Client: The target is a HicA family toxin from an Anaerococcus toxin-antitoxin system. What is the site like?

Consultant: It spans helices, loops and a bit of strand, with acidic and basic side chains alongside a tryptophan. All structures and binding effects discussed here are predicted, not measured.

Client: The target sequence is: MTNDTIYGTIIAGGEKYLTKKDKLIKKMKTNPNNISPDEIEKVLEWEGFERRKSNAGSHKVFKRKSDGKVFNLVLARNPVKKYQVEDLLKILDGED

The starting binder, a nanobody, is: EVQLVESGGGLVQAGGSLRLSCVASGIGADLNRAAWYRQPPGNERDWVATINRKRTNYADSVKGRFTVSRDNAKNTLYLQMNSLEPEDTATYYCWDFRHSIWGQGTLVTVSS

A model of the two together, with the target as the first chain:
């Protein structure tokens, strides 16, 4: 049974519970070549990024107002190229 | 299973104050990394303030007037709103970064 309420916490019985975000980040770390643009967008949205309005059709630009960080999602491929997953993971590591 | 419930909204005259609360409940509920957003009538939801382990951040439009704080013993996030202006009229939402969930919102109406 998956429980989305506790991140990294060991609960009675010795098992960790992972949120939906934790599971997706784990997938990004273990299988970075199989991540869709939609999965990237979910994590961006959960992290407070908002899509900037743009006329560019080749990518989506996301900005987080709280710290001004920007992420550029290239739309040419599904799954996305590994470097985009790695770029997102670098941003997430900075949140610890 | 984690739930957020906002309260404290209401009608207030310009220049007035309100204090909003967001209570987190359920297994693993905390508000160590959380935010307030607001949605003015007919407009998109917009960021107001974020609190995390290190600092608080505020949108320029509310800086100096609004203060976010947290009571860990009560799993409650607060938004103290002073010097309210009609443009602060909105439904205010609490966001939990860890669980990626919203509260139901609480309506604040500031009359001129």
């Amino acid at each position: 049974m998956t429980n989305d309420t506790i991140y990294g916490t060991i609960i009675a019985g010795g098992e960790k519970y992972l949120t939906k975000k934790d599971k997706l980040i784990k997938k990004m770390k273990t299988n970075p070549n199989n991540i869709s643009p939609d999965e990237i967008e979910k994590v961006l949205e959960w992290e407070g990024f908002e899509r900037r309005k743009s006329n560019a059709g080749s990518h989506k630009v996301f900005k987080r107002k709280s710290d001004g960080k920007v992420f550029n999602l290239v739309l040419a491929r599904n799954p996305v190229k590994k470097y985009q997953v790695e770029d997102l993971l670098k941003i997430l590591d900075g949140e610890d | 299973e984690v739930q957020l419930v906002e309260s404290g909204g209401g009608l207030v005259q310009a220049g007035g104050s309100l204090r909003l609360s967001c209570v987190a409940s359920g297994i693993g509920a905390d508000l160590n990394r959380a935010a307030w957003y607001r949605q003015p009538p007919g407009n998109e939801r917009d960021w107001v303030a974020t609190i995390n382990r290190k600092r608080t951040n505020y949108a320029d439009s509310v800086k100096g007037r609004f203060t976010v704080s947290r009571d860990n013993a009560k799993n409650t996030l607060y938004l103290q709103m002073n010097s309210l202006e009609p443009e602060d009229t909105a439904t205010y939402y609490c966001w939990d970064f860890r669980h990626s969930i919203w509260g139901q919102g609480t309506l604040v109406t500031v009359s001129s």

Consultant: Numbering runs sequentially along each chain, with no antibody scheme. The binder starts out engaging the target through CDR1, CDR3 and its framework. Each candidate is built on the running best and compared with it.

Client: Does p.Gly28Ala with p.Arg98Lys reduce the binder's affinity for the target?

Consultant: Yes, predicted affinity seems to decrease sharply. In the starting binder, CDR1 Gly28 grazes target Thr5, while CDR3 Arg98 brushes target Gly8, Thr9 and Thr19. The candidate cannot be placed reliably on the target. Such light contacts don't explain the loss, and neither swap can be blamed alone.

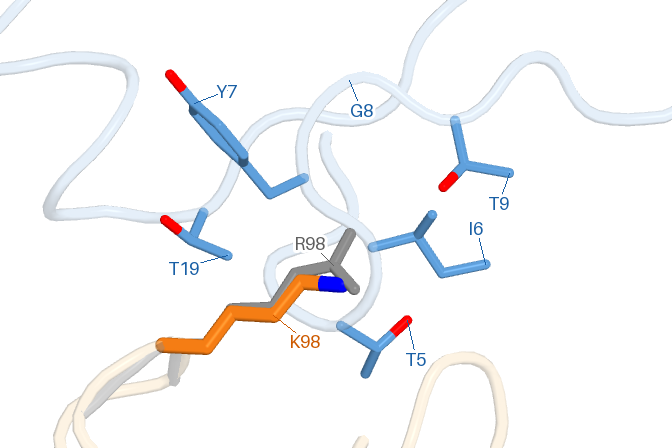
The p.Arg98Lys swap is overlaid on the earlier pose near target Gly8, Thr9 and Thr19, with the old side chain gray, the new one orange and target residues blue. In every panel, a dashed line is a polar contact in that particular model; the discussion ignores those that don't recur across predictions.

Client: Would the binder bind better or worse after p.Phe97Trp?

Consultant: Far worse, according to the prediction. Phe97 in CDR3 rests against target Glu47 and makes a backbone hydrogen bond to target Lys21. With tryptophan, no dependable binding position emerges. Its larger double ring may not fit there.

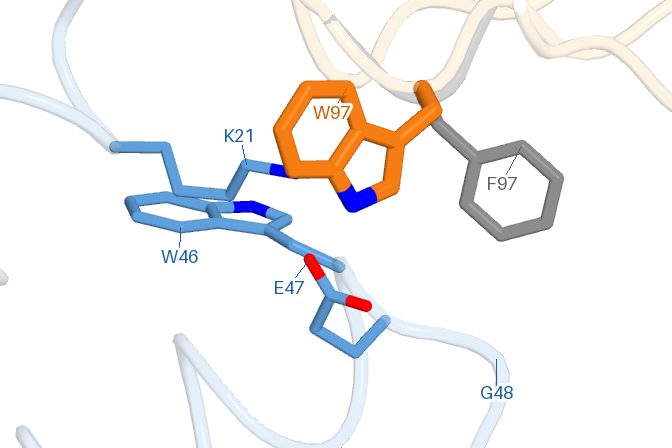
The p.Phe97Trp swap is overlaid on the earlier pose beside target Lys21, Trp46 and Glu47.

Client: Describe the change in predicted affinity resulting from p.Arg98Tyr.

Consultant: Predicted affinity falls steeply. Binder Arg98 only skims target Gly8, Thr9 and Thr19, yet tyrosine leaves the docking uncertain. Losing a flexible, positive side chain might matter, but the contacts don't show why.

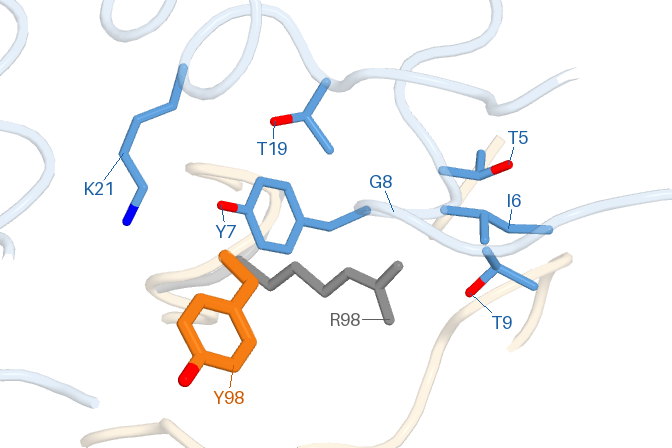
The p.Arg98Tyr swap is overlaid on the earlier pose near target Gly8, Thr9 and Thr19.

Client: Is p.Ser100Glu expected to increase the binder's affinity?

Consultant: No; a large decrease is expected. The small Ser100 in CDR3 sits against target Trp46, and the candidate has no clear placement. Glutamate is longer and charged, probably a poor match for that aromatic surface.

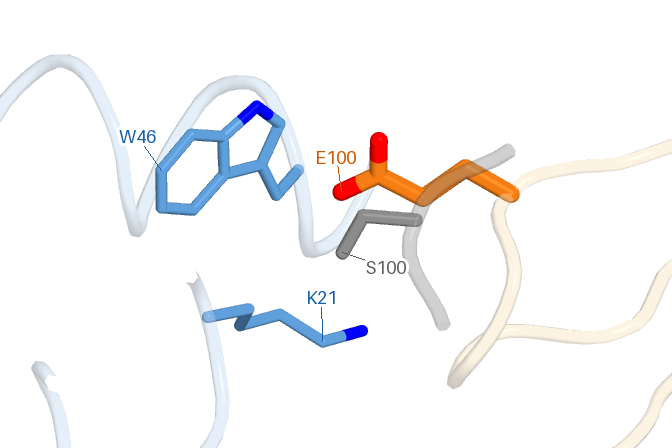
The p.Ser100Glu swap is shown with target Lys21 and Trp46.

Client: Give me a call on p.Phe97Leu: keep, cut, or indifferent?

Consultant: Cut; modelled binding worsens greatly, and the arrangement of the complex becomes doubtful. Leucine is still hydrophobic, but lacks the flat ring that binder Phe97 lays against target Glu47. Shape seems to matter here.

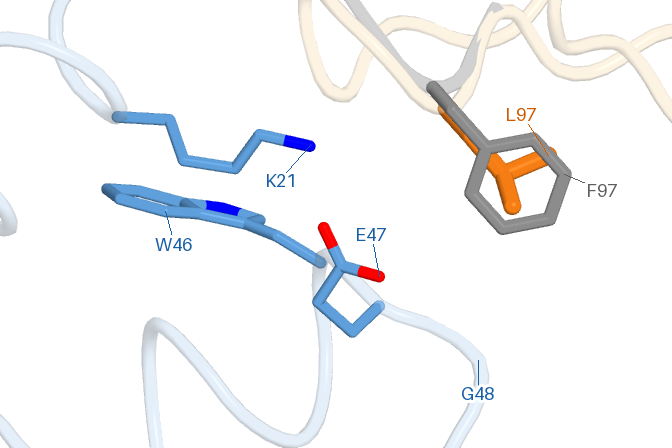
The p.Phe97Leu swap is overlaid on the earlier pose beside target Lys21, Trp46 and Glu47.

Client: Does p.Arg53Gly with p.Arg55Gly reduce affinity?

Consultant: Yes, computed affinity seems to decrease. Neither CDR2 arginine has a lasting target contact, and the new Gly53 merely grazes target Asp96, so contacts explain little. The glycines might loosen the loop, or the lost charge might weaken attraction to acidic target residues.

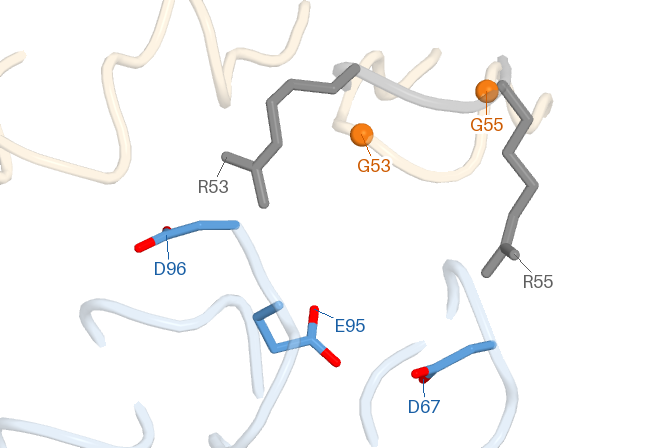
The p.Arg53Gly and p.Arg55Gly swaps are shown with target Asp67, Glu95 and Asp96.

Client: Would binding be better or worse after p.Ile27Ser?

Consultant: Much worse in the prediction, so the starting design is still the running best. Ile27 in CDR1 makes a backbone hydrogen bond to target Thr5, whereas the serine candidate finds no convincing position. Serine has the same backbone, so lost hydrophobic bulk is a plausible cause.

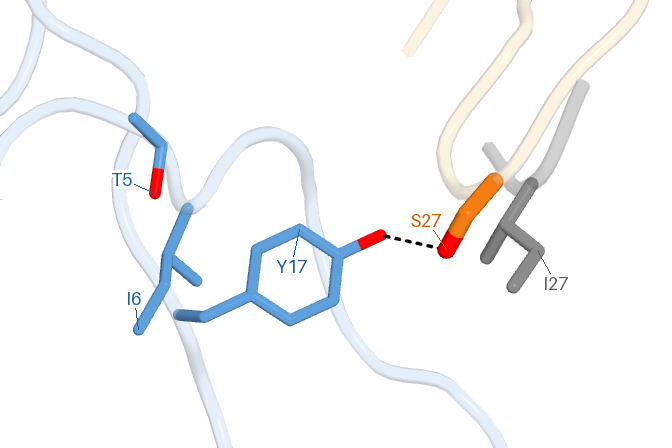
The p.Ile27Ser swap is shown with target Thr5, Ile6 and Tyr17.

Client: How does predicted affinity change with p.Ile27Tyr?

Consultant: Predicted affinity rises, and this becomes the running best. Binder Tyr27 trades the backbone bond to target Thr5 for packing against target Ile11. Together with the serine result, this suggests the position benefits from a sizeable nonpolar surface.

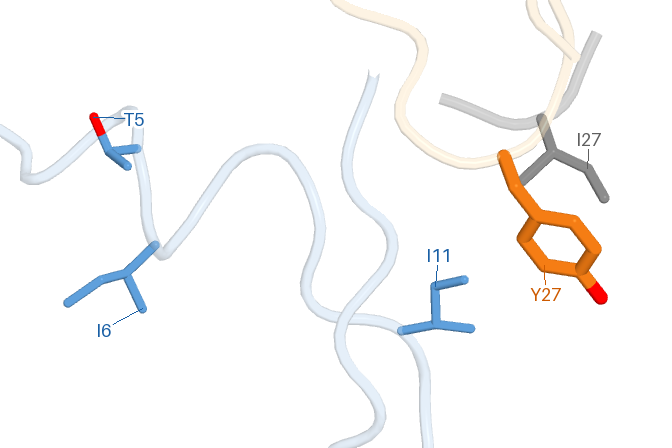
The p.Ile27Tyr swap is shown with target Thr5, Ile6 and Ile11.

Client: Is p.Arg33Asn expected to increase affinity?

Consultant: No; a large decrease is expected. Arg33 in CDR1 forms salt bridges with target Glu47 and Glu95 and lies against the latter, despite the nearby positive charges of target Lys21 and Arg64. Asparagine yields no trustworthy complex, probably because it lacks both the reach and the charge.

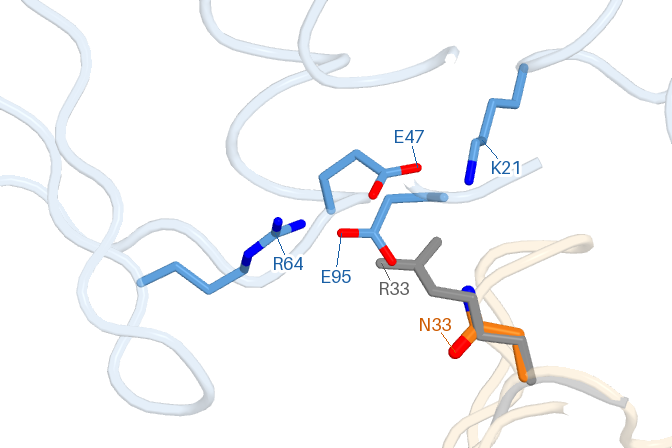
The p.Arg33Asn swap is overlaid on the earlier pose among target Lys21, Glu47, Arg64 and Glu95.

Client: Your call on p.Thr50Phe with p.Ser100Ala: keep, cut, or indifferent?

Consultant: Keep; predicted binding improves, and both swaps join the running best. In CDR2, Phe50 presses against target Ser66, which threonine only brushes. Binder Ala100, small like serine, stays against target Trp46. The binder also shifts: its Asn57 gains a hydrogen bond to the target's Ser66 backbone, while its Tyr27 leaves target Ile11. Fuller packing may help, but neither swap earns the credit alone.

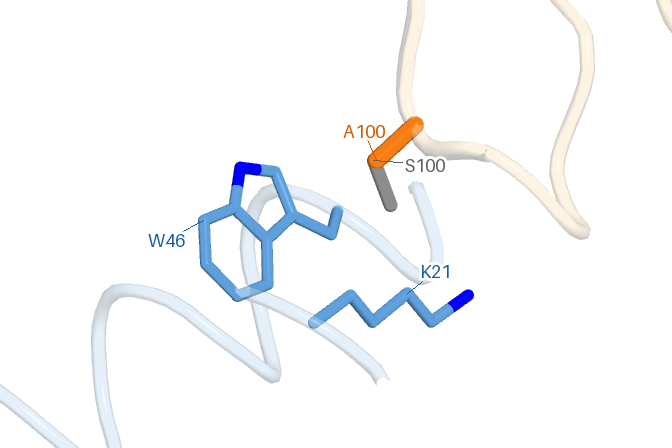
The p.Ser100Ala swap is shown near target Lys21 and Trp46, with the old binder overlaid on the new pose.

Client: Does p.Arg33Trp reduce affinity for the target?

Consultant: Yes, modelled affinity seems to drop heavily, and the binder's position becomes unclear. Tryptophan is large but cannot form arginine's salt bridges with target Glu47 and Glu95. Bulk apparently cannot stand in for charge.

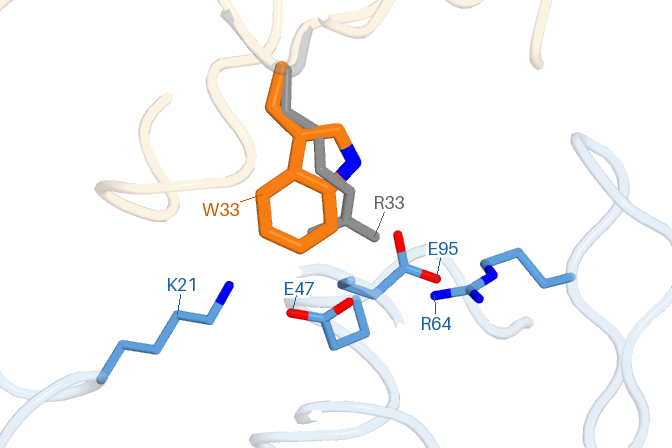
The p.Arg33Trp swap is overlaid on the earlier pose among target Lys21, Glu47, Arg64 and Glu95.

Client: Would the binder bind better or worse after p.Tyr27Trp with p.Phe97Tyr?

Consultant: Neither, binding is predicted to be similar, so the running best stands. Binder Trp27 reaches target Tyr17, while Tyr27 has no consistent partner at this stage. Binder Tyr97 preserves the backbone bond to target Lys21 and the packing against target Glu47. A single aromatic ring seems to suit position 97, although the swaps could offset each other.

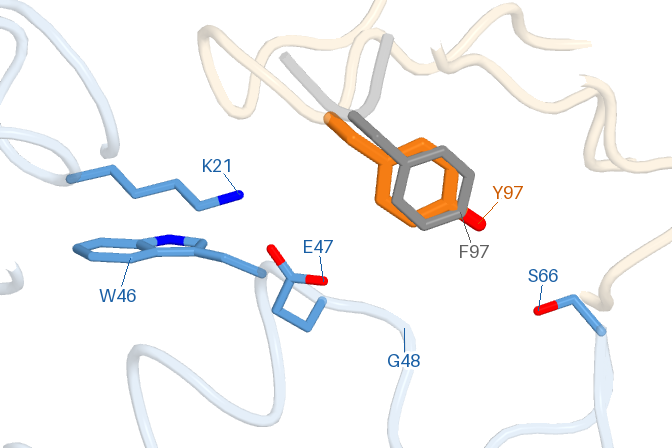
The p.Phe97Tyr swap is shown with target Lys21, Trp46, Glu47 and Ser66.

Client: Describe the change in predicted affinity from p.Trp95Tyr.

Consultant: Predicted affinity rises greatly, and Tyr95 enters the running best. At this CDR3 position, both the old and new residues lie against target Trp46 and hydrogen-bond to its backbone. The smaller ring may fit more comfortably, but the unchanged contacts don't explain so large a gain.

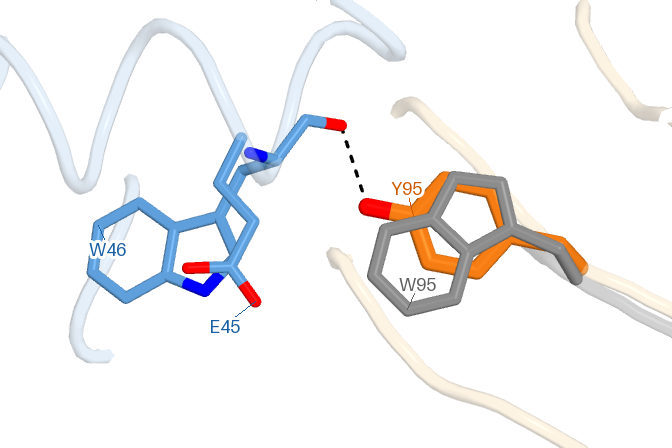
The p.Trp95Tyr swap is shown with target Glu45 and Trp46.

Client: Is p.Arg33Ser expected to raise affinity?

Consultant: No; a steep decrease is expected. Binder Ser33 holds no stable contact, so the bridges to target Glu47 and Glu95 vanish. Binder Ala100 also loses its packing against target Lys21. Binder Tyr27 and Arg98 now meet target Tyr17, and binder Lys54 meets target Asp96, but these additions apparently cannot compensate.

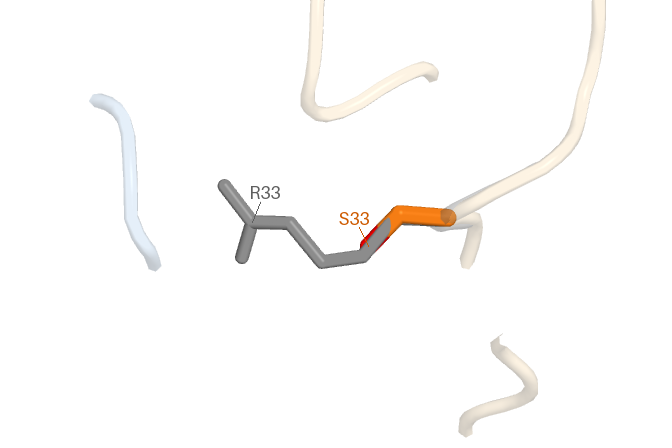
The p.Arg33Ser swap is shown with the old binder overlaid on the new pose and no target residue near enough to draw.

Client: Keep, cut, or indifferent on p.Arg98Lys?

Consultant: Indifferent; computed binding is about flat, so arginine stays. In the running best, Arg98 forms a salt bridge with target Asp22. With lysine the binder shifts, and that residue only grazes target Lys21, so the bridge seems dispensable. This casts suspicion on p.Gly28Ala in the first candidate, though the surrounding design differs.

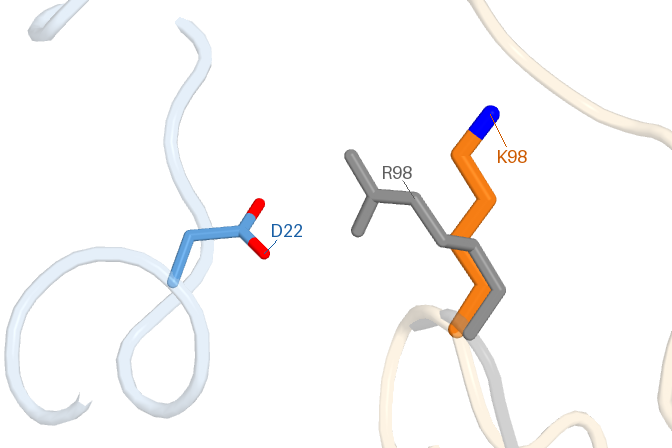
The p.Arg98Lys swap is shown with target Asp22.

Client: Does p.Arg53Tyr with p.Phe97Met reduce affinity?

Consultant: Yes, predicted affinity seems to decrease. Binder position 53 loses a faint contact with target Asp96, while Met97 retains the backbone bond to target Lys21 and the packing against target Glu47. The missing charge or the missing ring could be responsible; these contacts cannot settle which.

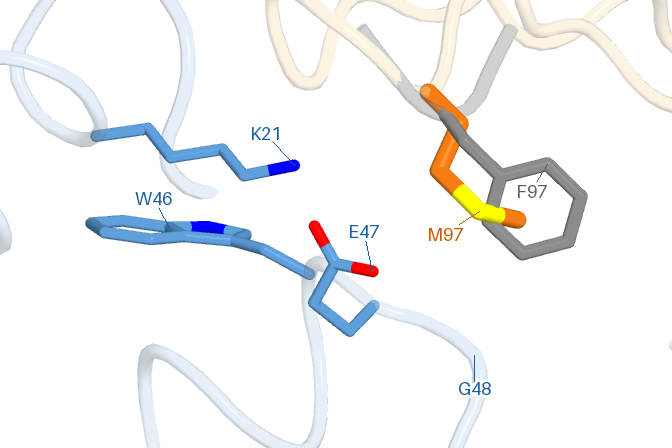
The p.Phe97Met swap is shown with target Lys21, Trp46 and Glu47.

Client: Would it bind better or worse after p.Arg55Asn?

Consultant: Neither, similar binding is expected, and the running best is unchanged. Binder Arg55 only skims target Ser66 and Asp67, and asparagine makes no persistent contact, so there is probably little to lose.

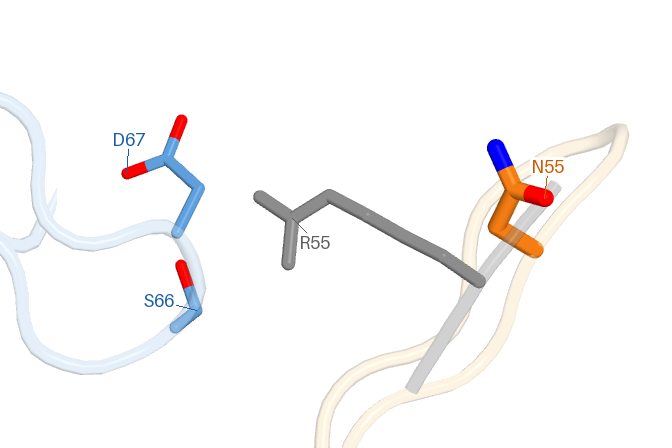
The p.Arg55Asn swap is shown with target Ser66 and Asp67.

Client: Describe the change in predicted affinity from p.Arg33Asn on the current running best.

Consultant: Predicted affinity falls sharply again, with no reliable placement. The swaps gained since the earlier attempt apparently cannot replace the bridges from binder Arg33 to target Glu47 and Glu95.

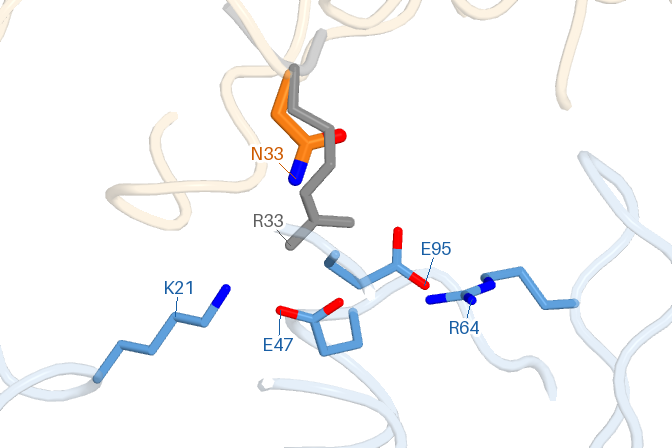
The p.Arg33Asn swap is overlaid on the earlier pose near target Lys21, Glu47, Arg64 and Glu95.

Client: Which design is best overall?

Consultant: The one carrying p.Ile27Tyr, p.Thr50Phe, p.Trp95Tyr and p.Ser100Ala. It is predicted to bind far better than the start, with a confidently modelled interface. Its sequence is: EVQLVESGGGLVQAGGSLRLSCVASGYGADLNRAAWYRQPPGNERDWVAFINRKRTNYADSVKGRFTVSRDNAKNTLYLQMNSLEPEDTATYYCYDFRHAIWGQGTLVTVSS

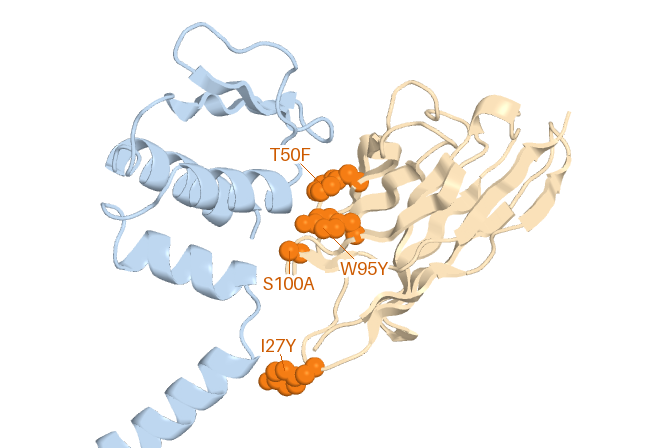
The whole final complex shows the target in pale blue, the binder in pale orange and side chains that differ from the start as orange spheres.

Client: So what does this target want from a binder?

Consultant: The predictions most consistently favor arginine at binder position 33, long and positive enough to bridge target Glu47 and Glu95. In CDR3, they favor Tyr95 and a small residue at 100, both against target Trp46, plus phenylalanine or perhaps tyrosine at 97 against target Glu47. Binder His99 meets target Thr19, and position 98 accepts arginine or lysine in the improved design.

Around target Lys65 and Ser66, the favored design uses binder Asp46 for a salt bridge, Trp47 and Phe50 for packing, and Asn57 for a hydrogen bond, though none is varied alone. Bulk is favored at binder position 27, even though Tyr27 ends without a firm contact.

The predictions disfavor asparagine, serine or tryptophan at binder position 33, tryptophan or leucine at 97, glutamate at 100, tyrosine at 98, serine at 27, and glycines at 53 and 55 together.